# An antibody interface with a VOC domain-containing protein

The surface that the antibody covered on this VOC domain-containing protein was built largely from β-strands. An acidic stretch ran from one strand into a turn, with hydrophobic side chains on neighbouring strands, a helical arginine to one side and a glutamate-bearing loop to the other.

Target sequence: MASTWDWLVVDCANPRALAEFWSRVLNFKILEEDAESVSLGMDEGTFPKILFLRTPDPKTGKNRLHLDLTPDDQAAEVERICALGARRVDIGQGEQSWVVLADPEGNEFCVLRGQGG

Starting antibody Fv: VH: DVQLQESGPSLVKPSQTLSLTCSVTGDSITDYRQSWIRKFPGNRLEYMGYVDKDGDTKYNPSLKSRISITRDTSKNQYYLDLNSVTTEDTATYYCANSGGRYWGQGTLVTVSA VL: DIVLTQSPATLSVTPGNSVSLSCRASQSSSSAVHWYQQKSHESPRLLIKYNTYLASGIPSRFRGRGRGTRFRLSINSVETEDFGMYFCQQTYNGLVTFGGGTKLEIK

This is the structural model for those sequences.
């Protein structure tokens, strides 16, 4: 028997702002929220979920875990996500089929080539 | 430094409307869900409902059309109206922040002829 | 609808000993459980969020665990200020359900 992956937990400086960003990127609902924590999910009955928890600790380097997102259209999705507050970053990846972005708190993630191409 | 305080009558006659006010300081009522909870004699807690940051409400089905939660954002207050009360509505009423981090002191409301 | 059943209803303990309180949901959901303490003549106080995370200002002698239908609150080395009522709580579809509570009292 193996474990079930239920939650991704993101330590962050501003749970509300970061959760609002990711809710719009993933089209997830805000399930519960207060000043120090916000939870997201597709709905209340579906795993996995994401929990944003306030921490005073700053990010000091590149994340060693990151999300990979599969869009319908990569270029359109990158534009949409950047309009929500992400930025393109260069972490040494070179020329690749995926695009590396950072969320508003600097967490790196990838937008893969879309299903249509 | 967030504080919630309930106010309203401590005695209500059966069939009348119980009306309570929650005054909030130190935070805006437009930031989080604002809830009403009551505690019956015997220590049973019942969630009554909420008004959220957008002004939308959701109520415990057990209270159906008897309950109304409203707010006045200019006064940073929200309100409970419970219609057609009976002695079974005798309880301590609390207002609370949606995360349950902040609660008022509670106000005992007795429903008695 | 989810019913939360807490056991035992009353738990007597000598300060310094450890205890574990149980909360059982009537059906499995993906909702987390939160835990509250309520002392006599006080408002409820949030202890544990999302099964395991201490609320701000809560001492580390409190621990929560569980998932699915079975959840527990542990108190290591109970202190005299810990006596009172303990409630578990879930949120489902925006609405909150509380358990019936466990009274922690001095032995």
């Amino acid at each position: 028997m193996a474990s079930t992956w239920d939650w991704l937990v993101v330590d962050c400086a501003n749970p509300r702002a970061l959760a609002e960003f990711w809710s719009r990127v993933l089209n997830f609902k805000i399930l519960e929220e207060d000043a120090e924590s916000v939870s997201l999910g597709m709905d209340e009955g579906t795993f996995p979920k994401i929990l944003f928890l306030r921490t005073p600790d700053p990010k000091t380097g590149k994340n060693r875990l990151h999300l990979d997102l599969t869009p319908d259209d990569q270029a359109a999705e990158v534009e949409r996500i950047c309009a929500l507050g992400a930025r393109r970053v260069d972490i040494g990846q070179g020329e690749q089929s995926w695009v590396v972005l950072a969320d508003p708190e600097g967490n790196e993630f990838c937008v893969l080539r879309g299903q249509g191409g | 430094d967030v504080q919630l305080q309930e106010s309203g009558p401590s005695l209500v006659k059966p069939s009348q409307t119980l009306s309570l006010t929650c005054s909030v300081t130190g935070d805006s009522i437009t930031d989080y869900r604002q809830s009403w909870i009551r505690k019956f004699p015997g220590n049973r807690l019942e969630y009554m409902g909420y008004v959220d940051k957008d002004g939308d409400t959701k109520y415990n089905p057990s209270l159906k059309s008897r309950i109304s939660i409203t707010r006045d954002t200019s006064k940073n207050q929200y309100y409970l109206d419970l219609n057609s009360v009976t002695t079974e509505d005798t309880a301590t009423y609390y207002c609370a922040n949606s995360g349950g981090r902040y609660w008022g002191q509670g106000t005992l409301v007795t429903v008695s002829a | 609808d989810i019913v939360l059943t807490q056991s035992p209803a009353t738990l007597s303990v000598t300060p310094g000993n450890s205890v574990s309180l149980s909360c059982r949901a009537s059906q499995s959901s993906s909702s987390a459980v939160h835990w509250y303490q309520q002392k006599s003549h006080e408002s409820p106080r949030l202890l544990i969020k999302y099964n395991t995370y201490l609320a701000s200002g809560i001492p580390s002698r409190f621990r929560g665990r569980g998932r699915g239908t079975r959840f527990r609150l542990s108190i290591n080395s109970v202190e005299t200020e810990d006596f009172g009522m303990y409630f578990c709580q879930q949120t489902y579809n925006g609405l909150v359900t509380f358990g019936g509570g466990t009274k922690l009292e001095i032995k």

All structures and outcomes were computed, so comparisons of binding are predictions rather than measurements. H: and L: mark the heavy and light chains, numbered sequentially, and unprefixed residues belong to the target. Each design was made from, and compared with, the best so far, called the working design.

## The acidic stretch and its borders

The first design, H:Arg33→His/L:Ser31→Asp, was predicted to bind far worse than the starting antibody. H:Arg33 had only grazed Leu31, as L:Ser31 had Glu44 and Lys49, and the variant could not be placed reliably on the target. Such light contacts explained little, although removing a positive charge and adding a negative one may have been costly against an acidic surface.

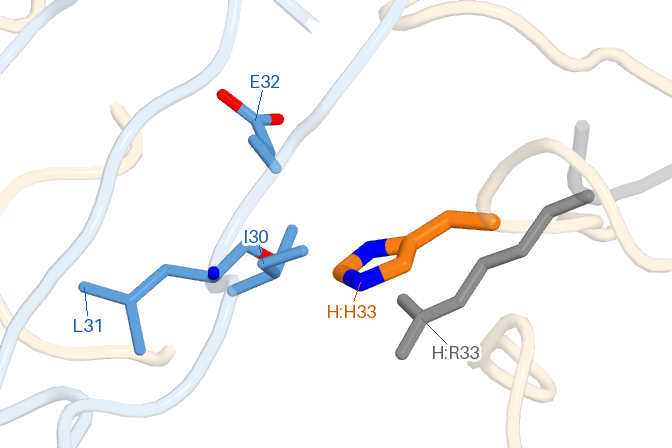
H:Arg33→His beside Ile30, Leu31 and Glu32, with the old side chain in gray, the new one in orange and the target's residues in blue. Each close-up shows one of several predicted models, with close polar atoms joined by dashes; the discussion ignores those that don't recur across predictions.

H:Lys53→Asn/H:Ser98→His was also predicted to impair binding severely. In CDR-H2, H:Lys53 had formed a salt bridge with Glu33, while H:Ser98 of CDR-H3 had hydrogen-bonded to that residue's backbone. No dependable model of the complex emerged. Asparagine lacks the charge for a salt bridge and histidine is much bulkier than serine, so either could have been responsible.

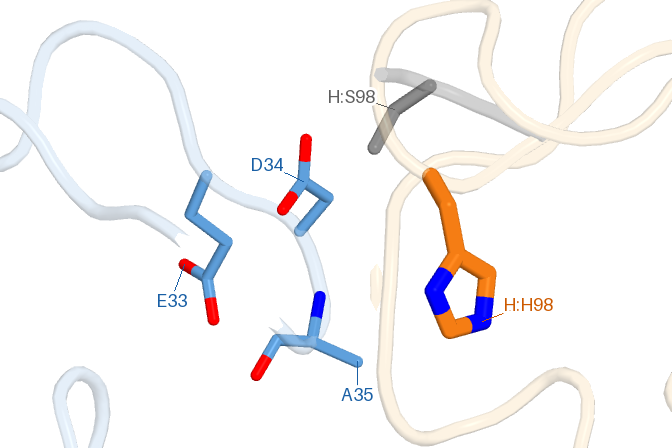
H:Ser98→His near Glu33, Asp34 and Ala35, with the variant overlaid on the earlier design's pose.

With L:Lys49→Gly/L:Tyr92→Gly, predicted binding was much weaker. The framework residue L:Lys49 had made a salt bridge with Asp34 and a hydrogen bond to Ser37, whereas L:Tyr92 had merely brushed Glu44. The new arrangement was uncertain. Losing the lysine seemed the likelier cause, though glycine at position 92 may also have loosened CDR-L3.

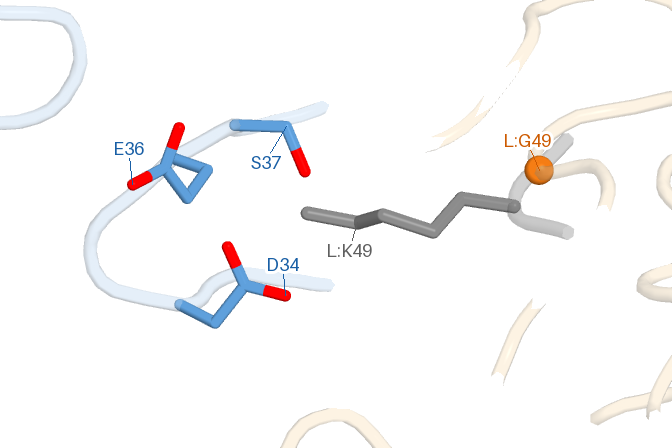
L:Lys49→Gly near Asp34, Glu36 and Ser37.

## The face of the sheet

The single substitution L:Tyr50→Thr had a strongly negative predicted effect. This CDR-L2 tyrosine had lain against Trp7, Glu32, Ser39 and Leu51 and hydrogen-bonded to Ser39, and without it no credible binding mode was found. Threonine retains a hydroxyl but was probably too short to cover these strands or reach the same partner.

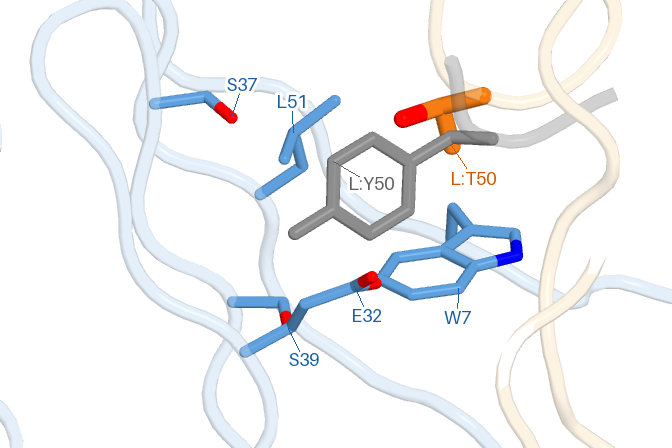
L:Tyr50→Thr among Trp7, Glu32, Ser37, Ser39 and Leu51.

L:Tyr53→Phe/L:Tyr92→Ile was expected to reduce affinity. L:Tyr53 had rested on Leu51 and Leu53, a hydrophobic patch that phenylalanine should also suit, and L:Tyr92 had been peripheral. The variant's position was too uncertain to interpret, and the old contacts did not account for the loss.

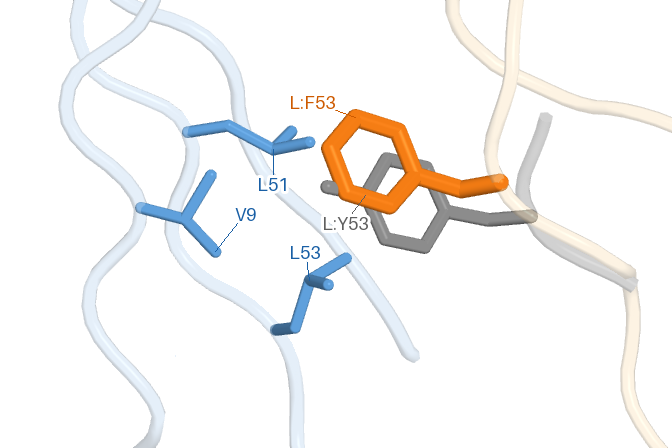
L:Tyr53→Phe beside Val9, Leu51 and Leu53.

## Around Glu32 and the Glu44 loop

H:Gly99→Leu/L:Ala32→Pro was predicted to bind better and became the working design. Where the CDR-H3 glycine had scarcely reached Glu33 and Asp34, leucine lay along Glu32, Glu33 and Asp34. In CDR-L1, proline settled against Trp7, which alanine had only skimmed. L:His34 gained packing with Glu32 and L:Tyr50 a hydrogen bond to its backbone, while L:Tyr50 lost its packing with Trp7 and L:Thr91 its hydrogen bond to Glu32. Both new side chains plausibly filled space, since even acidic residues offer carbon atoms to pack against, but their contributions could not be separated.

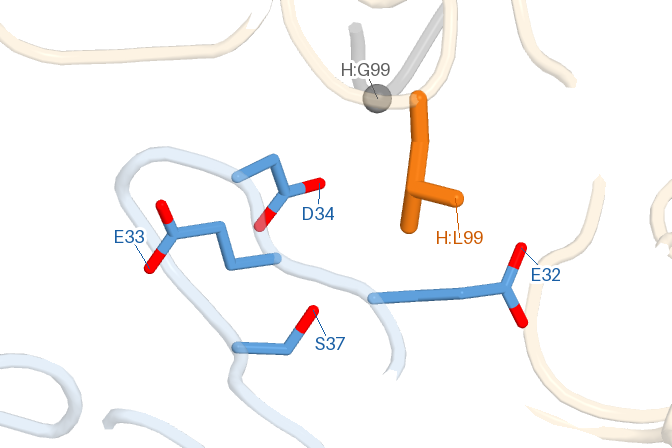
H:Gly99→Leu alongside Glu32, Glu33, Asp34 and Ser37.

H:Leu99→Gly/L:Thr91→Asn left predicted binding about the same and was not kept. The leucine's packing disappeared, but asparagine lay against Glu32 and hydrogen-bonded to it, where threonine had made little contact. Elsewhere, H:Arg101 gained packing with Glu36, L:His34 lost its packing with Glu32, and L:Ser30 lost hydrogen bonds to Glu44 and Lys49. Gains may have offset losses, or L:Pro32, still present, may have supplied much of the earlier benefit.

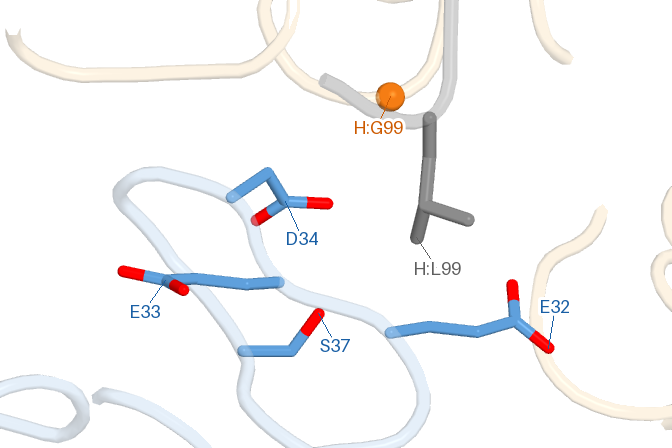
H:Leu99→Gly alongside Glu32, Glu33, Asp34 and Ser37.

The predicted effect of H:Ser98→Lys/L:Ser30→Glu was strongly negative. H:Ser98 had by then been nestled against Asp34. L:Ser30 had fitted against Gly45 and Phe47, with hydrogen bonds to Lys49 and the backbone of Glu44, Gly45 and Thr46. The variant gave no trustworthy complex. Although each new charge had an opposite charge nearby, the long side chains may not have fitted, and glutamate may have been repelled by Glu44.

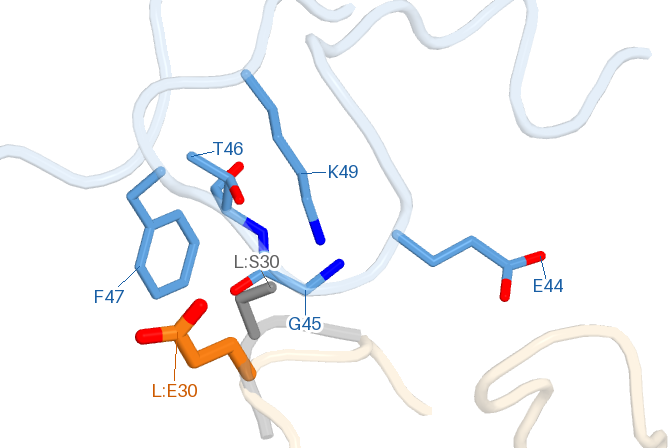
L:Ser30→Glu near Glu44, Gly45, Thr46, Phe47 and Lys49, with the variant overlaid on the earlier design's pose.

L:Ser29→Asn/L:Thr91→Leu was expected to enhance affinity, and both substitutions were carried forward. Neither serine nor asparagine at position 29 made a stable contact with the target. In CDR-L3, however, leucine packed against Glu32 and Glu44, which threonine had hardly reached. Better filling of that gap was the apparent explanation, though an indirect effect of L:Asn29 remained possible.

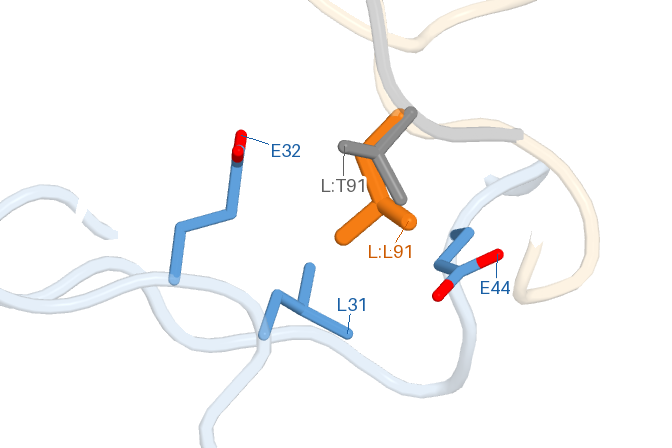
L:Thr91→Leu among Leu31, Glu32 and Glu44.

L:Tyr50→Lys/L:Leu91→His was predicted to bind far worse. The tyrosine had covered Glu32, Ser39 and Leu51 and hydrogen-bonded to the Glu32 backbone, while the leucine had spanned Glu32 and Glu44. No convincing placement was found for the variant. Both substitutions disturbed the packing around Glu32, for which a positive charge was apparently no replacement.

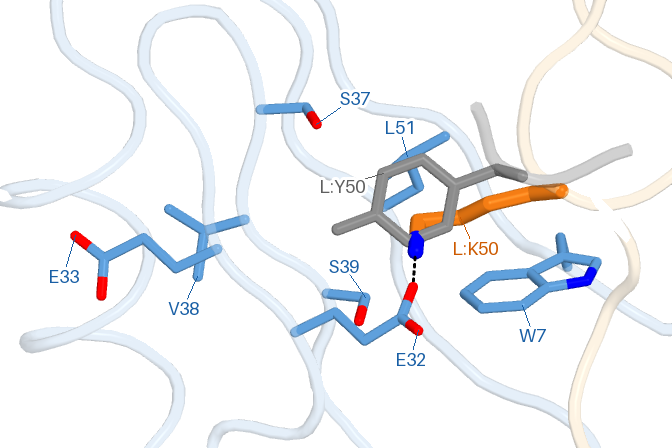
L:Tyr50→Lys among Trp7, Glu32, Glu33, Ser37, Val38, Ser39 and Leu51.

L:Tyr92→Phe made no appreciable difference to predicted binding and was not retained. Both rings only grazed Glu44 and Gly45, and elsewhere H:Tyr32 lost its packing with Ala35. The hydroxyl at position 92 therefore seemed dispensable.

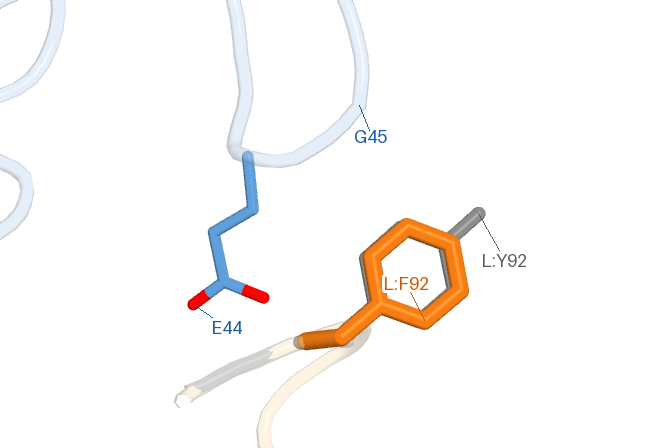
L:Tyr92→Phe beside Glu44 and Gly45.

Predicted binding was stronger with L:Ser30→Gly, which joined the working design. Glycine kept the backbone hydrogen bond to Lys49 but gave up the serine's other hydrogen bonds and its packing with Gly45 and Phe47. L:Ser31 also lost a hydrogen bond to the Glu44 backbone, and L:Arg67 its packing with Asp6. These losses did not explain the gain. Glycine may have let CDR-L1 sit more comfortably, and an unfavorable approach of H:Lys53 to the like-charged Arg16 also disappeared.

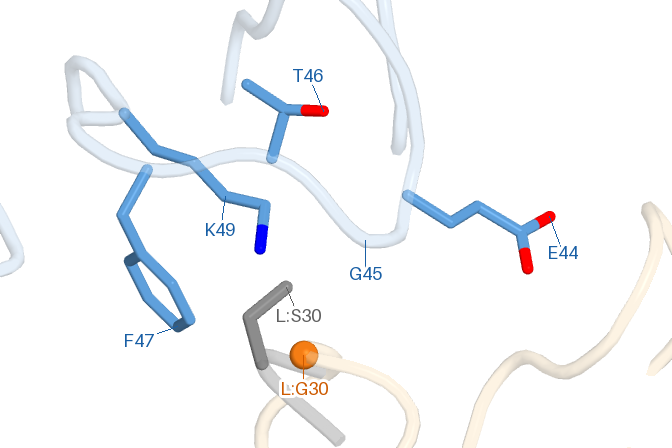
L:Ser30→Gly beside Glu44, Gly45, Thr46, Phe47 and Lys49.

## From Arg16 across the acidic strand

H:Tyr32→Asp/L:Gln89→Gly was predicted to impair binding. The CDR-H1 tyrosine had hydrogen-bonded to Arg16 and lain across Arg16, Glu33, Asp34 and Ala35. Aspartate offered only a salt bridge with Arg16, and H:Asp31 lost its own bridge to that residue, so the ion pair had essentially moved. H:Leu99 also lost its packing with Glu33, and glycine removed the faint contact of L:Gln89 with Glu32. New packing of L:Arg67 with Thr4 and L:Tyr92 with Glu44 did not compensate. The missing ring was a likely cause, though it was not tested alone.

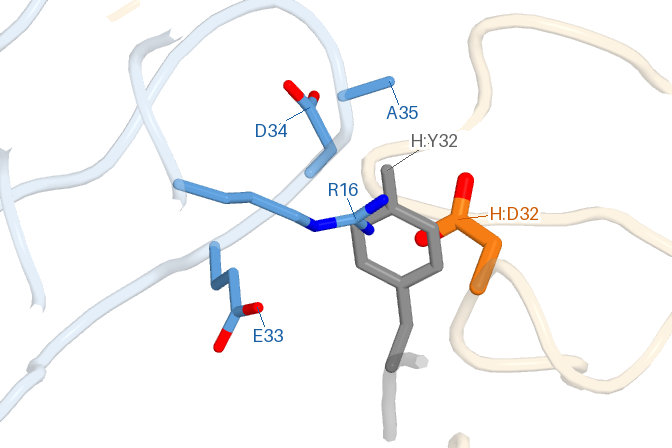
H:Tyr32→Asp among Arg16, Glu33, Asp34 and Ala35.

A large drop in affinity was expected for H:Tyr32→Leu/L:Tyr50→Glu. It removed the rings that had covered either side of the acidic stretch, along with their hydrogen bonds to Arg16 and the Glu32 backbone, and the complex could not be modelled with confidence. Glutamate probably also brought repulsion from Glu32. Given the earlier threonine result, losing L:Tyr50 could have sufficed, so little was learned about the leucine.

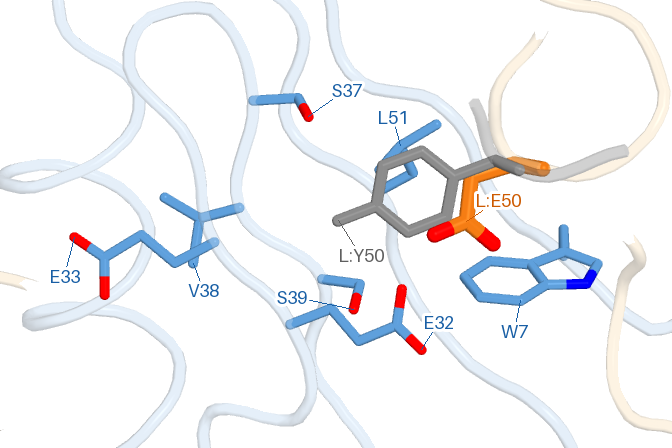
L:Tyr50→Glu among Trp7, Glu32, Glu33, Ser37, Val38, Ser39 and Leu51.

H:Arg101→Tyr was predicted to bind about equally well and was set aside. The CDR-H3 arginine's salt bridge with Glu36 gave way to ring packing against Asp34, and L:Ser56 lost its hydrogen bond to Glu36. Either the new packing compensated or the bonds to Glu36 had contributed little.

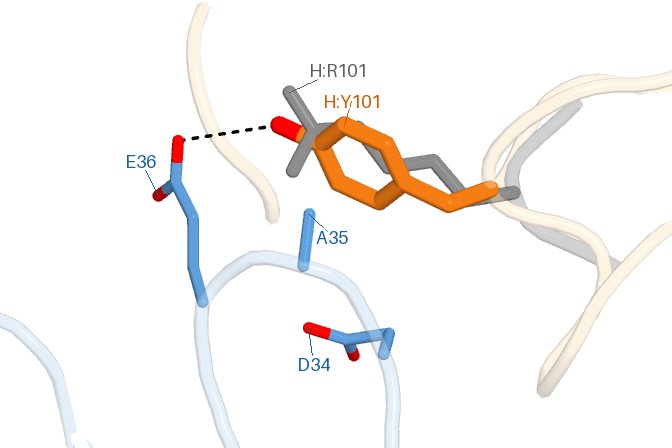
H:Arg101→Tyr near Asp34, Ala35 and Glu36.

For H:Tyr32→Asn/L:Lys49→Asn, predicted binding was far weaker. H:Asn32 made only glancing contact with Arg16, Glu33 and Asp34, where the ring had packed broadly. L:Asn49 preserved the hydrogen bond to Ser37 but not the salt bridge with Asp34. H:Arg101 bridged to Asp34 instead and H:Lys53 gained packing with Glu33, but L:His34, L:Ser56 and L:Leu91 each lost a contact. Polar groups alone apparently could not replace both the ring and the charge.

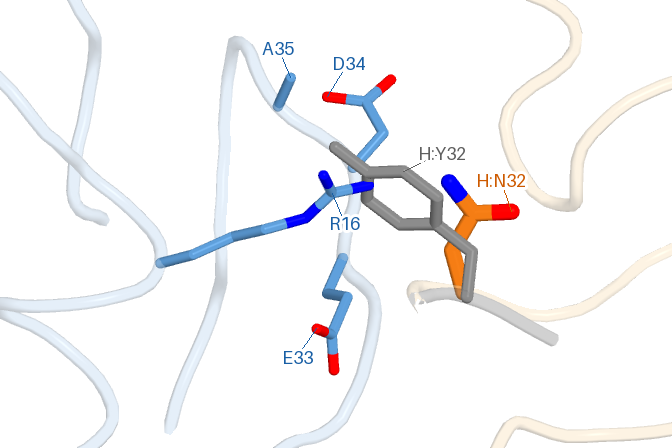
H:Tyr32→Asn among Arg16, Glu33, Asp34 and Ala35.

L:Leu91→Asn was predicted to bind worse. Leucine had packed against Leu31, Glu32 and Glu44, whereas asparagine offered a hydrogen bond to Glu44. H:Arg33 gained a salt bridge with Glu44 and H:Arg101 packing with Asp34 and Ala35, but H:Tyr32 lost its packing with the latter pair and H:Lys53 its bridge to Glu33. This isolated substitution suggested that nonpolar bulk suited the site better than hydrogen bonding. Asparagine had appeared tolerable earlier, but it had then replaced threonine, alongside another change.

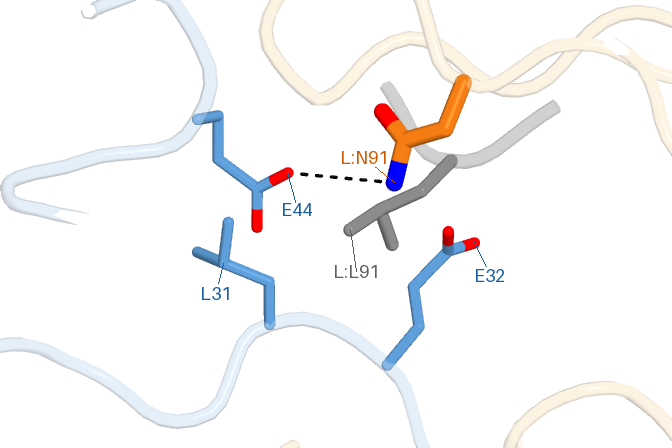
L:Leu91→Asn among Leu31, Glu32 and Glu44.

## The interface as a whole

The best design carried H:Gly99→Leu/L:Ser29→Asn/L:Ser30→Gly/L:Ala32→Pro/L:Thr91→Leu. It was predicted to bind far better than the starting antibody, with moderate confidence in the modelled interface.

Final sequence: VH: DVQLQESGPSLVKPSQTLSLTCSVTGDSITDYRQSWIRKFPGNRLEYMGYVDKDGDTKYNPSLKSRISITRDTSKNQYYLDLNSVTTEDTATYYCANSLGRYWGQGTLVTVSA VL: DIVLTQSPATLSVTPGNSVSLSCRASQSNGSPVHWYQQKSHESPRLLIKYNTYLASGIPSRFRGRGRGTRFRLSINSVETEDFGMYFCQQLYNGLVTFGGGTKLEIK

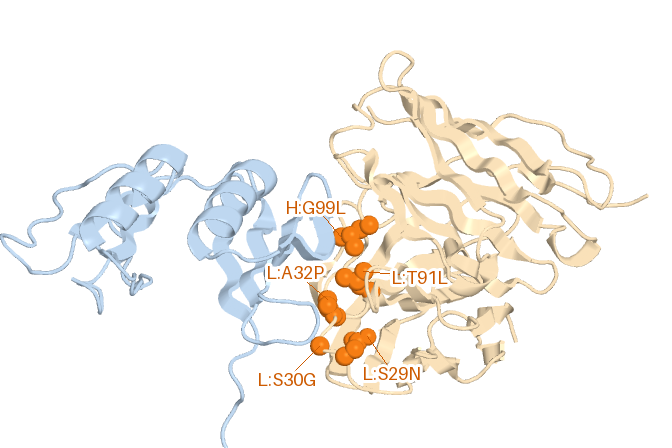
The final complex, with the target in pale blue, the antibody in pale orange and side chains that differ from the start as orange spheres.

The predictions favored close packing around the acidic stretch from Glu32 to Asp34, with charged partners along it. The clearest preferences, each tested alone, were for tyrosine at position 50 of the light chain over Glu32, Ser39 and Leu51, leucine at its position 91 among Leu31, Glu32 and Glu44, and glycine at its position 30 beside the Glu44 loop. Paired substitutions gave less direct support for the ring of H:Tyr32 across Arg16 and the acidic turn, the positive charges of L:Lys49 at Asp34 and H:Lys53 at Glu33, and the nonpolar surfaces of L:Pro32 against Trp7 and H:Leu99 along the strand. L:Tyr92 tolerated phenylalanine, and H:Arg101 tolerated tyrosine.

The changes to avoid, by the same predictions, were replacing L:Tyr50 or H:Tyr32 with non-aromatic residues, removing the lysines that met the acidic stretch, enlarging H:Ser98 or L:Gly30, and trading the packing of L:Leu91 for a hydrogen bond.